# Reading a nanobody interface on a DUF4325 domain

A glutamate in a helix of the target, a DUF4325 domain-containing protein, sits right against the CDR2 loop of our starting nanobody. Nearby are a strand and a second helix that mixes hydrophobic and charged side chains. Every structure and outcome here comes from computational prediction, and none has been tested experimentally.

Target sequence: MSKLKYDFAKEFTDTPGPRYKKLGSFSGEEFREILRDLLKRYEKIEIDGSGIRSSFSPSFLSEAFSPLCQEMGEEYFFDRVSLISSKNPKLKEKFEFYSKNLQ

Starting nanobody: QVQLVESGGGLVQSGDSLRLSCTASGRDFESYVMGWYRQAPGKRRELVADIFISGDTVYADSVKGRFTISRDNTKDTVYLQMNSLKPEDTAVYYCNAVLLRAKLSYWGKGTQVTVSS

This is the structural model for those sequences.
């Protein structure tokens, strides 16, 4: 199967939203649903967060990634999914922390 | 609702090129992930190529280097340039449009491509 480079800002939003869909648009919950569909199509997904105008909140990261990380197991999940930013080098570390978290 | 109409299929010889077109009707073409899939008799429908809103593309390994997907948002059209065609490329080719946020997926009726040796 193939690898997708996913431009988060252009494909989803440049302003990541709250935790749940009921709290507002472009939520972590909504993105989790999109990511689940992408994982059915592509073997590896590199999410490029460089284009956002705001930041990824802990609640967004936890809701978007933690349930899938628990379902798939950490090793397999991180082999298939990454979140990076050329403008925020710390984003990869935050992604990994909140995917394993605990929230 | 979106309707997709494919064209450009036909019978060609091994080594030939073909260009498929798929024109979408409806609104917001620029918001869709567009793709080409193919299905040979007795086989499952398989991804050929996708093109995302950003212009990023994904190709099946079997077509990399030979096929190119592109889109023209001013004409609501996605293209598949197929070079160096092989008999193994013989299939019905389907256009696909996906609006991921709304979980909506649309399919064309397909266009036949037949590559003789």
């Amino acid at each position: 199967m193939s690898k997708l480079k996913y431009d988060f800002a252009k494909e989803f939003t440049d302003t990541p939203g709250p935790r749940y869909k009921k709290l507002g648009s472009f939520s972590g919950e909504e993105f989790r649903e999109i990511l689940r569909d992408l994982l059915k199509r592509y073997e590896k997904i590199e999410i490029d967060g460089s284009g956002i105008r705001s930041s990824f909140s802990p609640s967004f990261l936890s809701e978007a990634f933690s349930p899938l990380c628990q379902e798939m197991g950490e090793e397999y999940f991180f082999d298939r999914v990454s979140l990076i930013s050329s403008k925020n080098p710390k984003l990869k570390e935050k992604f990994e922390f909140y995917s394993k978290n605990l929230q | 609702q979106v309707q997709l109409v494919e064209s450009g299929g036909g019978l060609v010889q091994s080594g030939d090129s073909l260009r498929l077109s798929c024109t979408a009707s409806g609104r917001d073409f620029e918001s869709y992930v567009m793709g080409w899939y193919r299905q040979a008799p007795g086989k499952r429908r398989e991804l050929v190529a996708d093109i995302f809103i950003s212009g990023d593309t994904v190709y099946a390994d079997s077509v990399k280097g030979r096929f190119t997907i592109s889109r023209d948002n001013t004409k609501d059209t996605v293209y598949l340039q197929m070079n160096s065609l092989k008999p193994e490329d013989t299939a019905v080719y389907y256009c696909n449009a996906v609006l991921l946020r709304a979980k909506l997926s649309y399919w064309g009726k397909g266009t036949q491509v037949t590559v003789s040796s």

Numbering runs sequentially along each chain, with no antibody scheme. At the outset, the binder's CDR2 meets that glutamate, E11, along with the target's L4, Y6 and Y42. CDR3 reaches the target's F12, F26, E30, E33 and I34. Every swap is made in the binder, and each mutant is built from and compared with the best design so far, the incumbent.

## 1. D50Y/I53R

Predicted engagement of the target by the D50Y/I53R mutant wanes sharply. In the incumbent's CDR2, D50 hydrogen-bonds to the target's Y42, while I53 rests against the target's E11 and bonds to it through the backbone. The mutant cannot be placed reliably, so its contacts are unknown. Both new side chains are larger and might crowd the interface, but we cannot separate their effects.

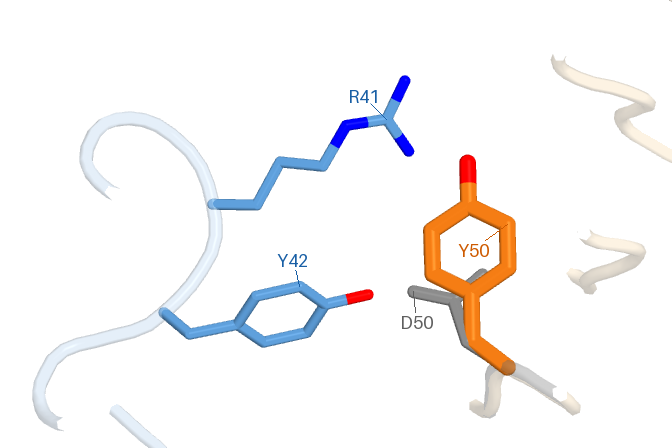
D50Y, laid onto the earlier design's pose near the target's R41 and Y42, with the old side chain gray, the new one orange and target residues blue. Here and below, any dashes link polar atoms that lie close in one sampled model; only those that persist from model to model count as bonds in the text.

## 2. R101Y

The predicted affinity conferred by R101Y trails the incumbent's by a wide margin. In CDR3, R101 lies against the target's F12 and F26 and forms a salt bridge with its E30. The tyrosine mutant has no trustworthy pose. A ring might seem a good match for phenylalanines, but arginine offers both a flexible stalk for packing and a positive tip, a combination this spot probably favors.

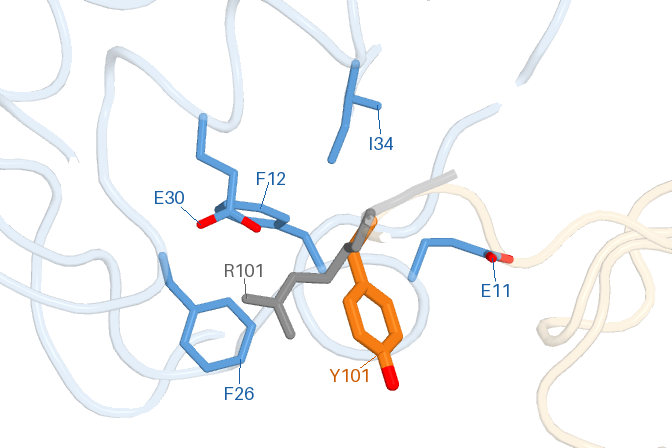
R101Y beside the target's F12, F26, E30 and I34.

## 3. D56S

The D56S mutant is predicted to bind more strongly than the incumbent. D56, in CDR2, only grazes the target's K5 and D7, whereas serine hydrogen-bonds to the backbone of K5. The swap also removes a negative charge near the acidic D7, so either the new bond or relief of repulsion could be responsible. D56S is carried forward.

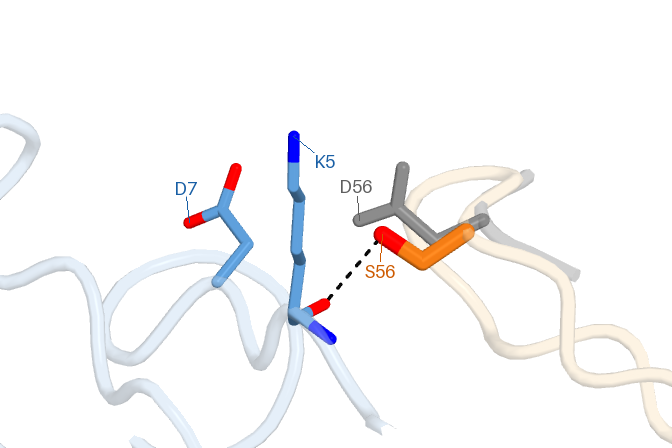
D56S beside the target's K5 and D7.

## 4. S31K/L99N

With S31K/L99N, modelled target binding is enhanced. Neither position 31 in CDR1 nor position 99 in CDR3 touches the target consistently, before or after. The binder's neighboring L100 does regain its starting contact with the target's I34, which hints at an indirect effect on the loop. The contacts explain little more, and neither swap can be credited alone. Both join the incumbent.

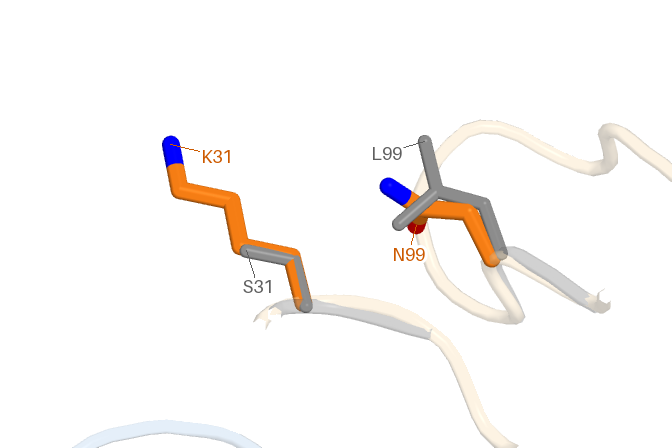
S31K/L99N, with no target residue close enough to draw.

## 5. V98I

Predicted engagement by the V98I mutant persists essentially unchanged. Valine at this CDR3 position just brushes the target's R41, and isoleucine does the same. The extra carbon apparently finds nothing useful to cover, and the incumbent keeps V98.

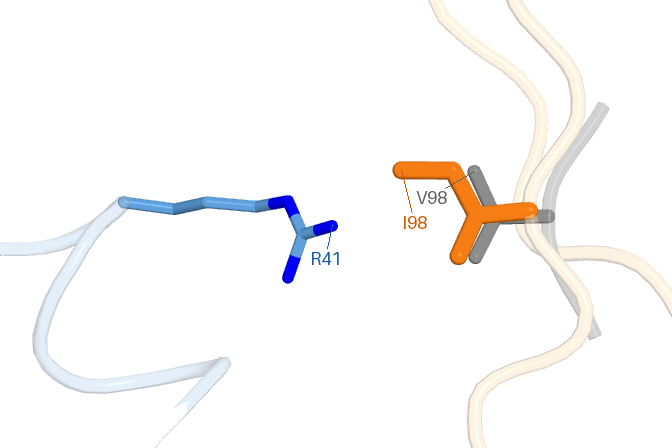
V98I beside the target's R41.

## 6. S54N

The computed affinity with S54N falls far below the incumbent's. S54, in CDR2, nestles against the target's D7 and K10 and hydrogen-bonds to E11 through both backbone and side chain. Asparagine keeps the backbone bond and the K10 contact, but its side chain bonds to D7 instead of E11. The binder's S56 also loses its bond to the target's K5, although R101 gains contact with the target's I34. The larger side chain seems to unsettle a closely fitted loop.

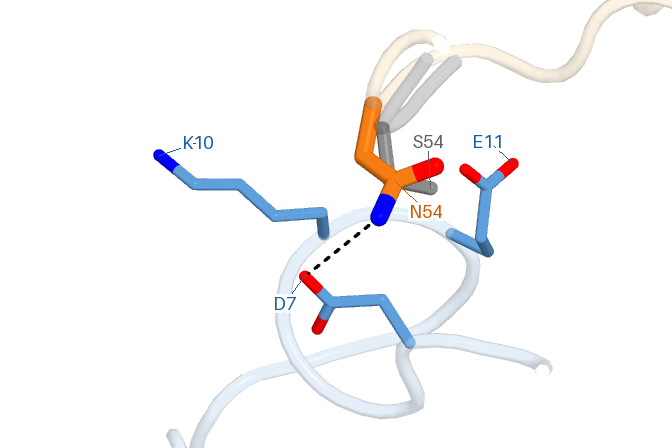
S54N among the target's D7, K10 and E11.

## 7. S56R/R101Q

The S56R/R101Q mutant is expected to bind more weakly than the incumbent. R56 keeps the bond to the target's K5 backbone, lies along K5 and D7, and adds salt bridges to the target's D7 and D48. Q101, however, loses the salt bridge to the target's E30 and only skims F12, F26, E30 and I34. The loss at 101 plausibly outweighs the additions at 56, though neither swap is tested alone.

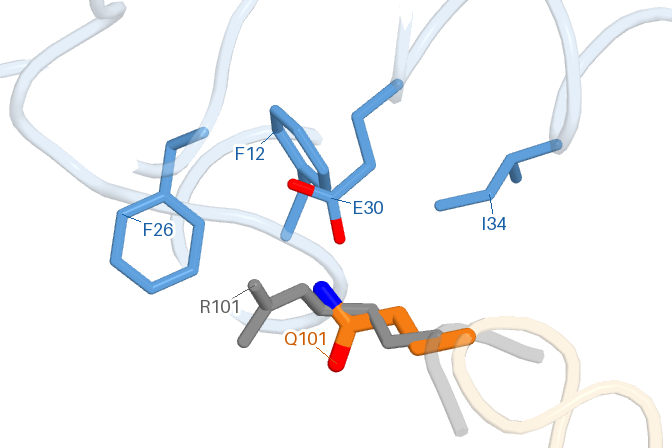
R101Q beside the target's F12, F26, E30 and I34.

## 8. S54D

With S54D, predicted target binding is greatly diminished. The backbone bond to the target's E11 survives, but serine's side-chain bond is gone and a carboxylate now sits close to the target's acidic D7 and E11. The binder's F52 loses contact with the target's Y6 and L38, and S56 loses its bond to K5. Repulsion probably contributes, but neutral asparagine also fares badly, so losing the small hydroxyl side chain may be the common cause.

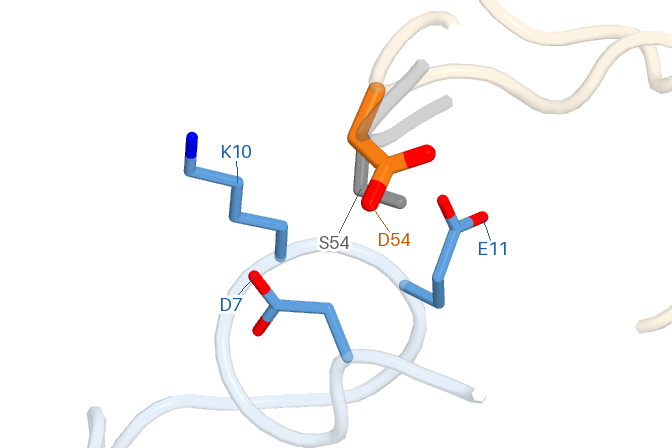
S54D among the target's D7, K10 and E11.

## 9. S105N

Modelled engagement by the S105N mutant stays about level. Neither serine nor asparagine makes lasting contact with the target from this CDR3 position, so the polar exchange presumably has little to act on. The incumbent retains S105.

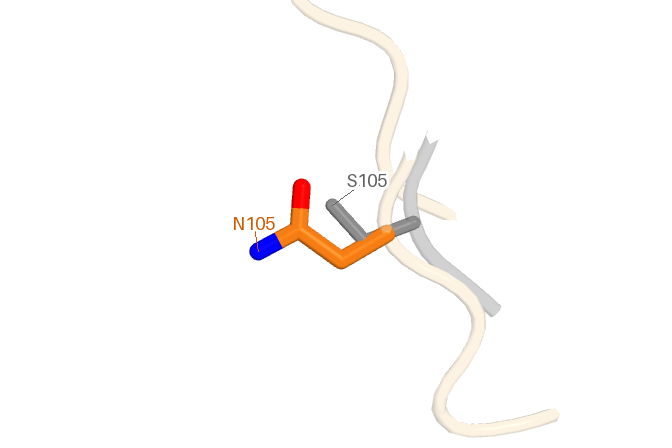
S105N, with no target residue near enough to show.

## 10. S54G/R101V

The predicted affinity conferred by S54G/R101V lags far behind the incumbent's. G54 retains only the backbone bond to the target's E11, and V101 gives up arginine's contacts with the target's F12, F26 and E30. The binder's G55 and S56 form new bonds to E11, and S56 another to the D7 backbone, but I53 loses its packing against E11 and L100 against the target's I34. The rearranged CDR2 apparently cannot compensate, and either swap could account for much of the drop.

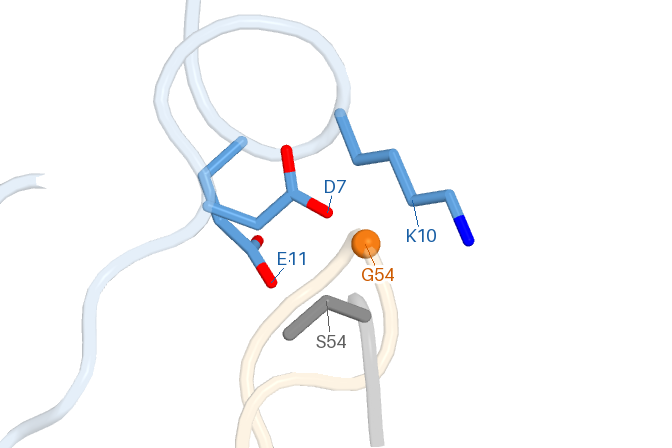
S54G among the target's D7, K10 and E11.

## 11. L100F

The L100F mutant is computed to bind more tightly than the incumbent. Leucine at this CDR3 position reaches only the target's I34, while phenylalanine spreads across I34, D37, L38 and R41 on the same helix. The broad ring likely covers hydrophobic surface that leucine leaves open, including the carbon portions of the charged side chains. The binder's N96 also gains a hydrogen bond to R41, and R101 settles against I34. L100F is carried forward.

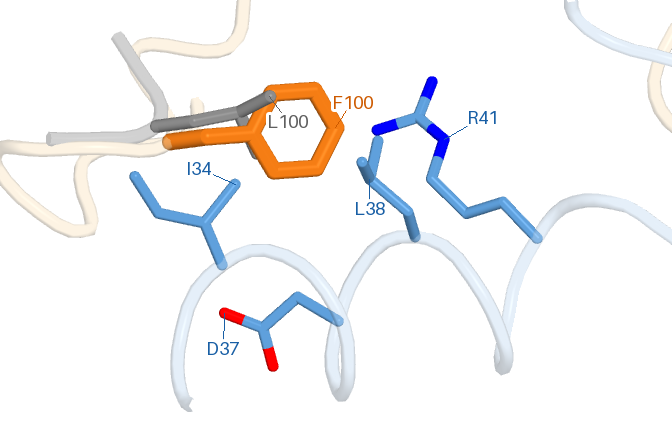
L100F against the target's I34, D37, L38 and R41.

## 12. F52K

With F52K, expected target binding is severely reduced. F52, in CDR2, fits among the target's L4, Y6, E11, L38 and Y42, and lysine holds on to only L4 and E11. Nearby, the binder's I53, S54 and S56 each lose a contact, although framework Y37 gains packing against the target's R41. Despite the nearby glutamate, this largely hydrophobic patch seems to suit a ring much better than a charged chain.

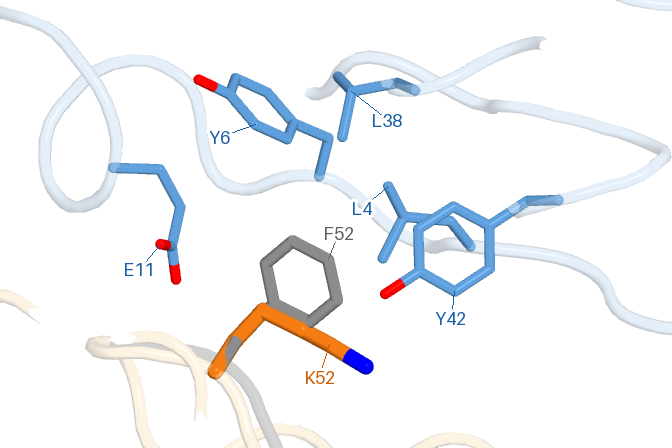
F52K among the target's L4, Y6, E11, L38 and Y42.

## 13. F52P

Predicted engagement by the F52P mutant weakens, though less drastically than with lysine. Proline scarcely reaches the target's L4 and E11 and misses Y6, L38 and Y42, while the binder's Y37 again leans on the target's R41. Both replacements probably suffer from losing the aromatic surface. Proline may cost less because it brings no charge and leaves the neighboring CDR2 contacts intact.

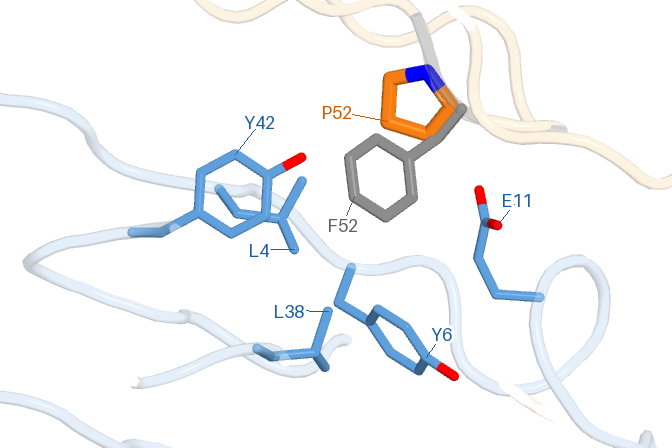
F52P among the target's L4, Y6, E11, L38 and Y42.

## 14. S56A

The modelled affinity with S56A roughly equals the incumbent's. Alanine cannot make serine's hydrogen bond to the target's K5 backbone and sits only loosely beside that residue. This sharpens our reading of D56S: the bond appears dispensable, so the earlier gain more likely came from removing the aspartate. The incumbent keeps S56.

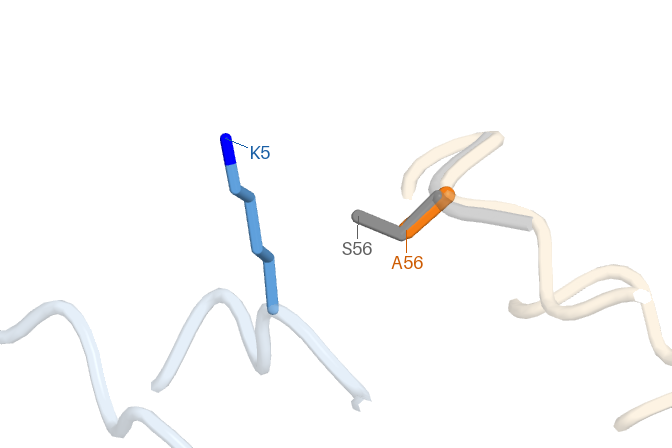
S56A beside the target's K5.

## 15. S54N/S56L

The S54N/S56L mutant is predicted to bind far more weakly than the incumbent. N54 again trades the side-chain bond to the target's E11 for one to D7. L56 rests against the target's K5 without bonding to its backbone. The binder's F52 loses the target's L38, while Y37 gains packing against R41. S54N alone already causes a large predicted drop, so we learn only that leucine does not rescue it.

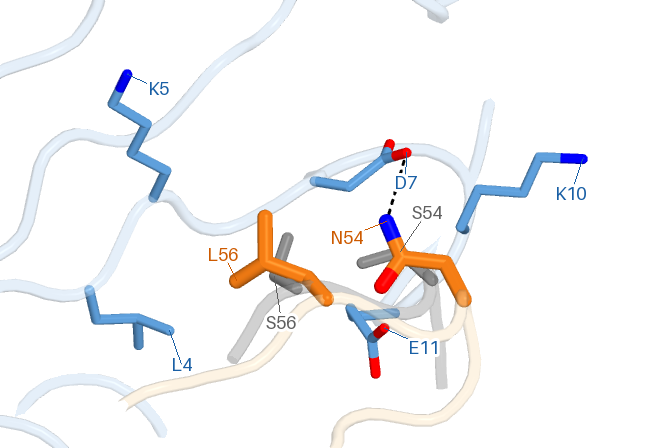
S54N/S56L near the target's L4, K5, D7, K10 and E11.

## 16. T57E/S105D

With T57E/S105D, computed target binding is more or less preserved. Position 57 in CDR2 stays clear of the target as threonine or glutamate. D105 in CDR3 comes within glancing reach of the target's R41, which serine does not, but forms no salt bridge. Both charges seem too peripheral to matter, and neither swap is kept.

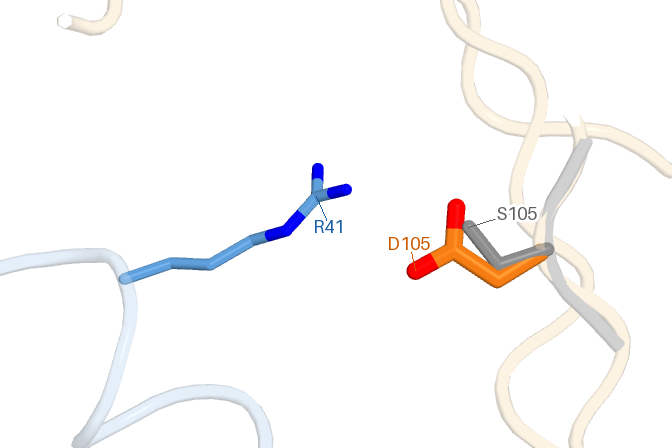
S105D near the target's R41.

## What this target wants from a binder

The best design overall is mutant 11, which carries S31K/D56S/L99N/L100F. It has a confidently modelled interface and is predicted to bind far better than the starting nanobody.

Final nanobody: QVQLVESGGGLVQSGDSLRLSCTASGRDFEKYVMGWYRQAPGKRRELVADIFISGSTVYADSVKGRFTISRDNTKDTVYLQMNSLKPEDTAVYYCNAVNFRAKLSYWGKGTQVTVSS

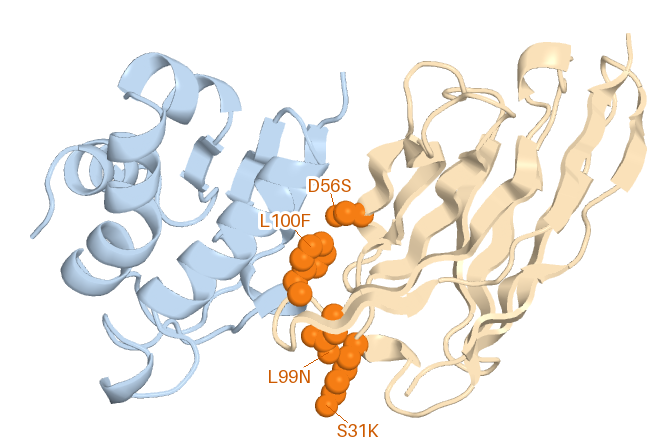
The final complex, with the target pale blue, the binder pale orange and side chains that differ from the start as orange spheres.

In CDR2, the predictions favor an aromatic ring at 52 to cover the target's L4, Y6, L38 and Y42, and serine at 54 to hydrogen-bond with its E11. Position 56, near the target's K5 and D7, does well with a small, neutral side chain, either serine or alanine.

In CDR3, they favor phenylalanine at 100, lying across the target's I34, D37, L38 and R41, and arginine at 101, packing against its F12 and F26 while pairing with E30.

Around this core, the binder's Y37, D50 and N96 make polar contacts with the target's R41, D50 and V58 meet its Y42, and K103 pairs with its E33. None of these binder residues is tested alone. K31 and N99 help as a pair for unclear reasons, while the swaps tried at 57, 98 and 105 make little difference.

The predictions argue against removing the ring at 52, enlarging the serine at 54, placing an acid at 54 or 56, giving up the arginine at 101, or combining D50Y with I53R. In these models, new contacts elsewhere do not make up for disturbing F52, S54 or R101.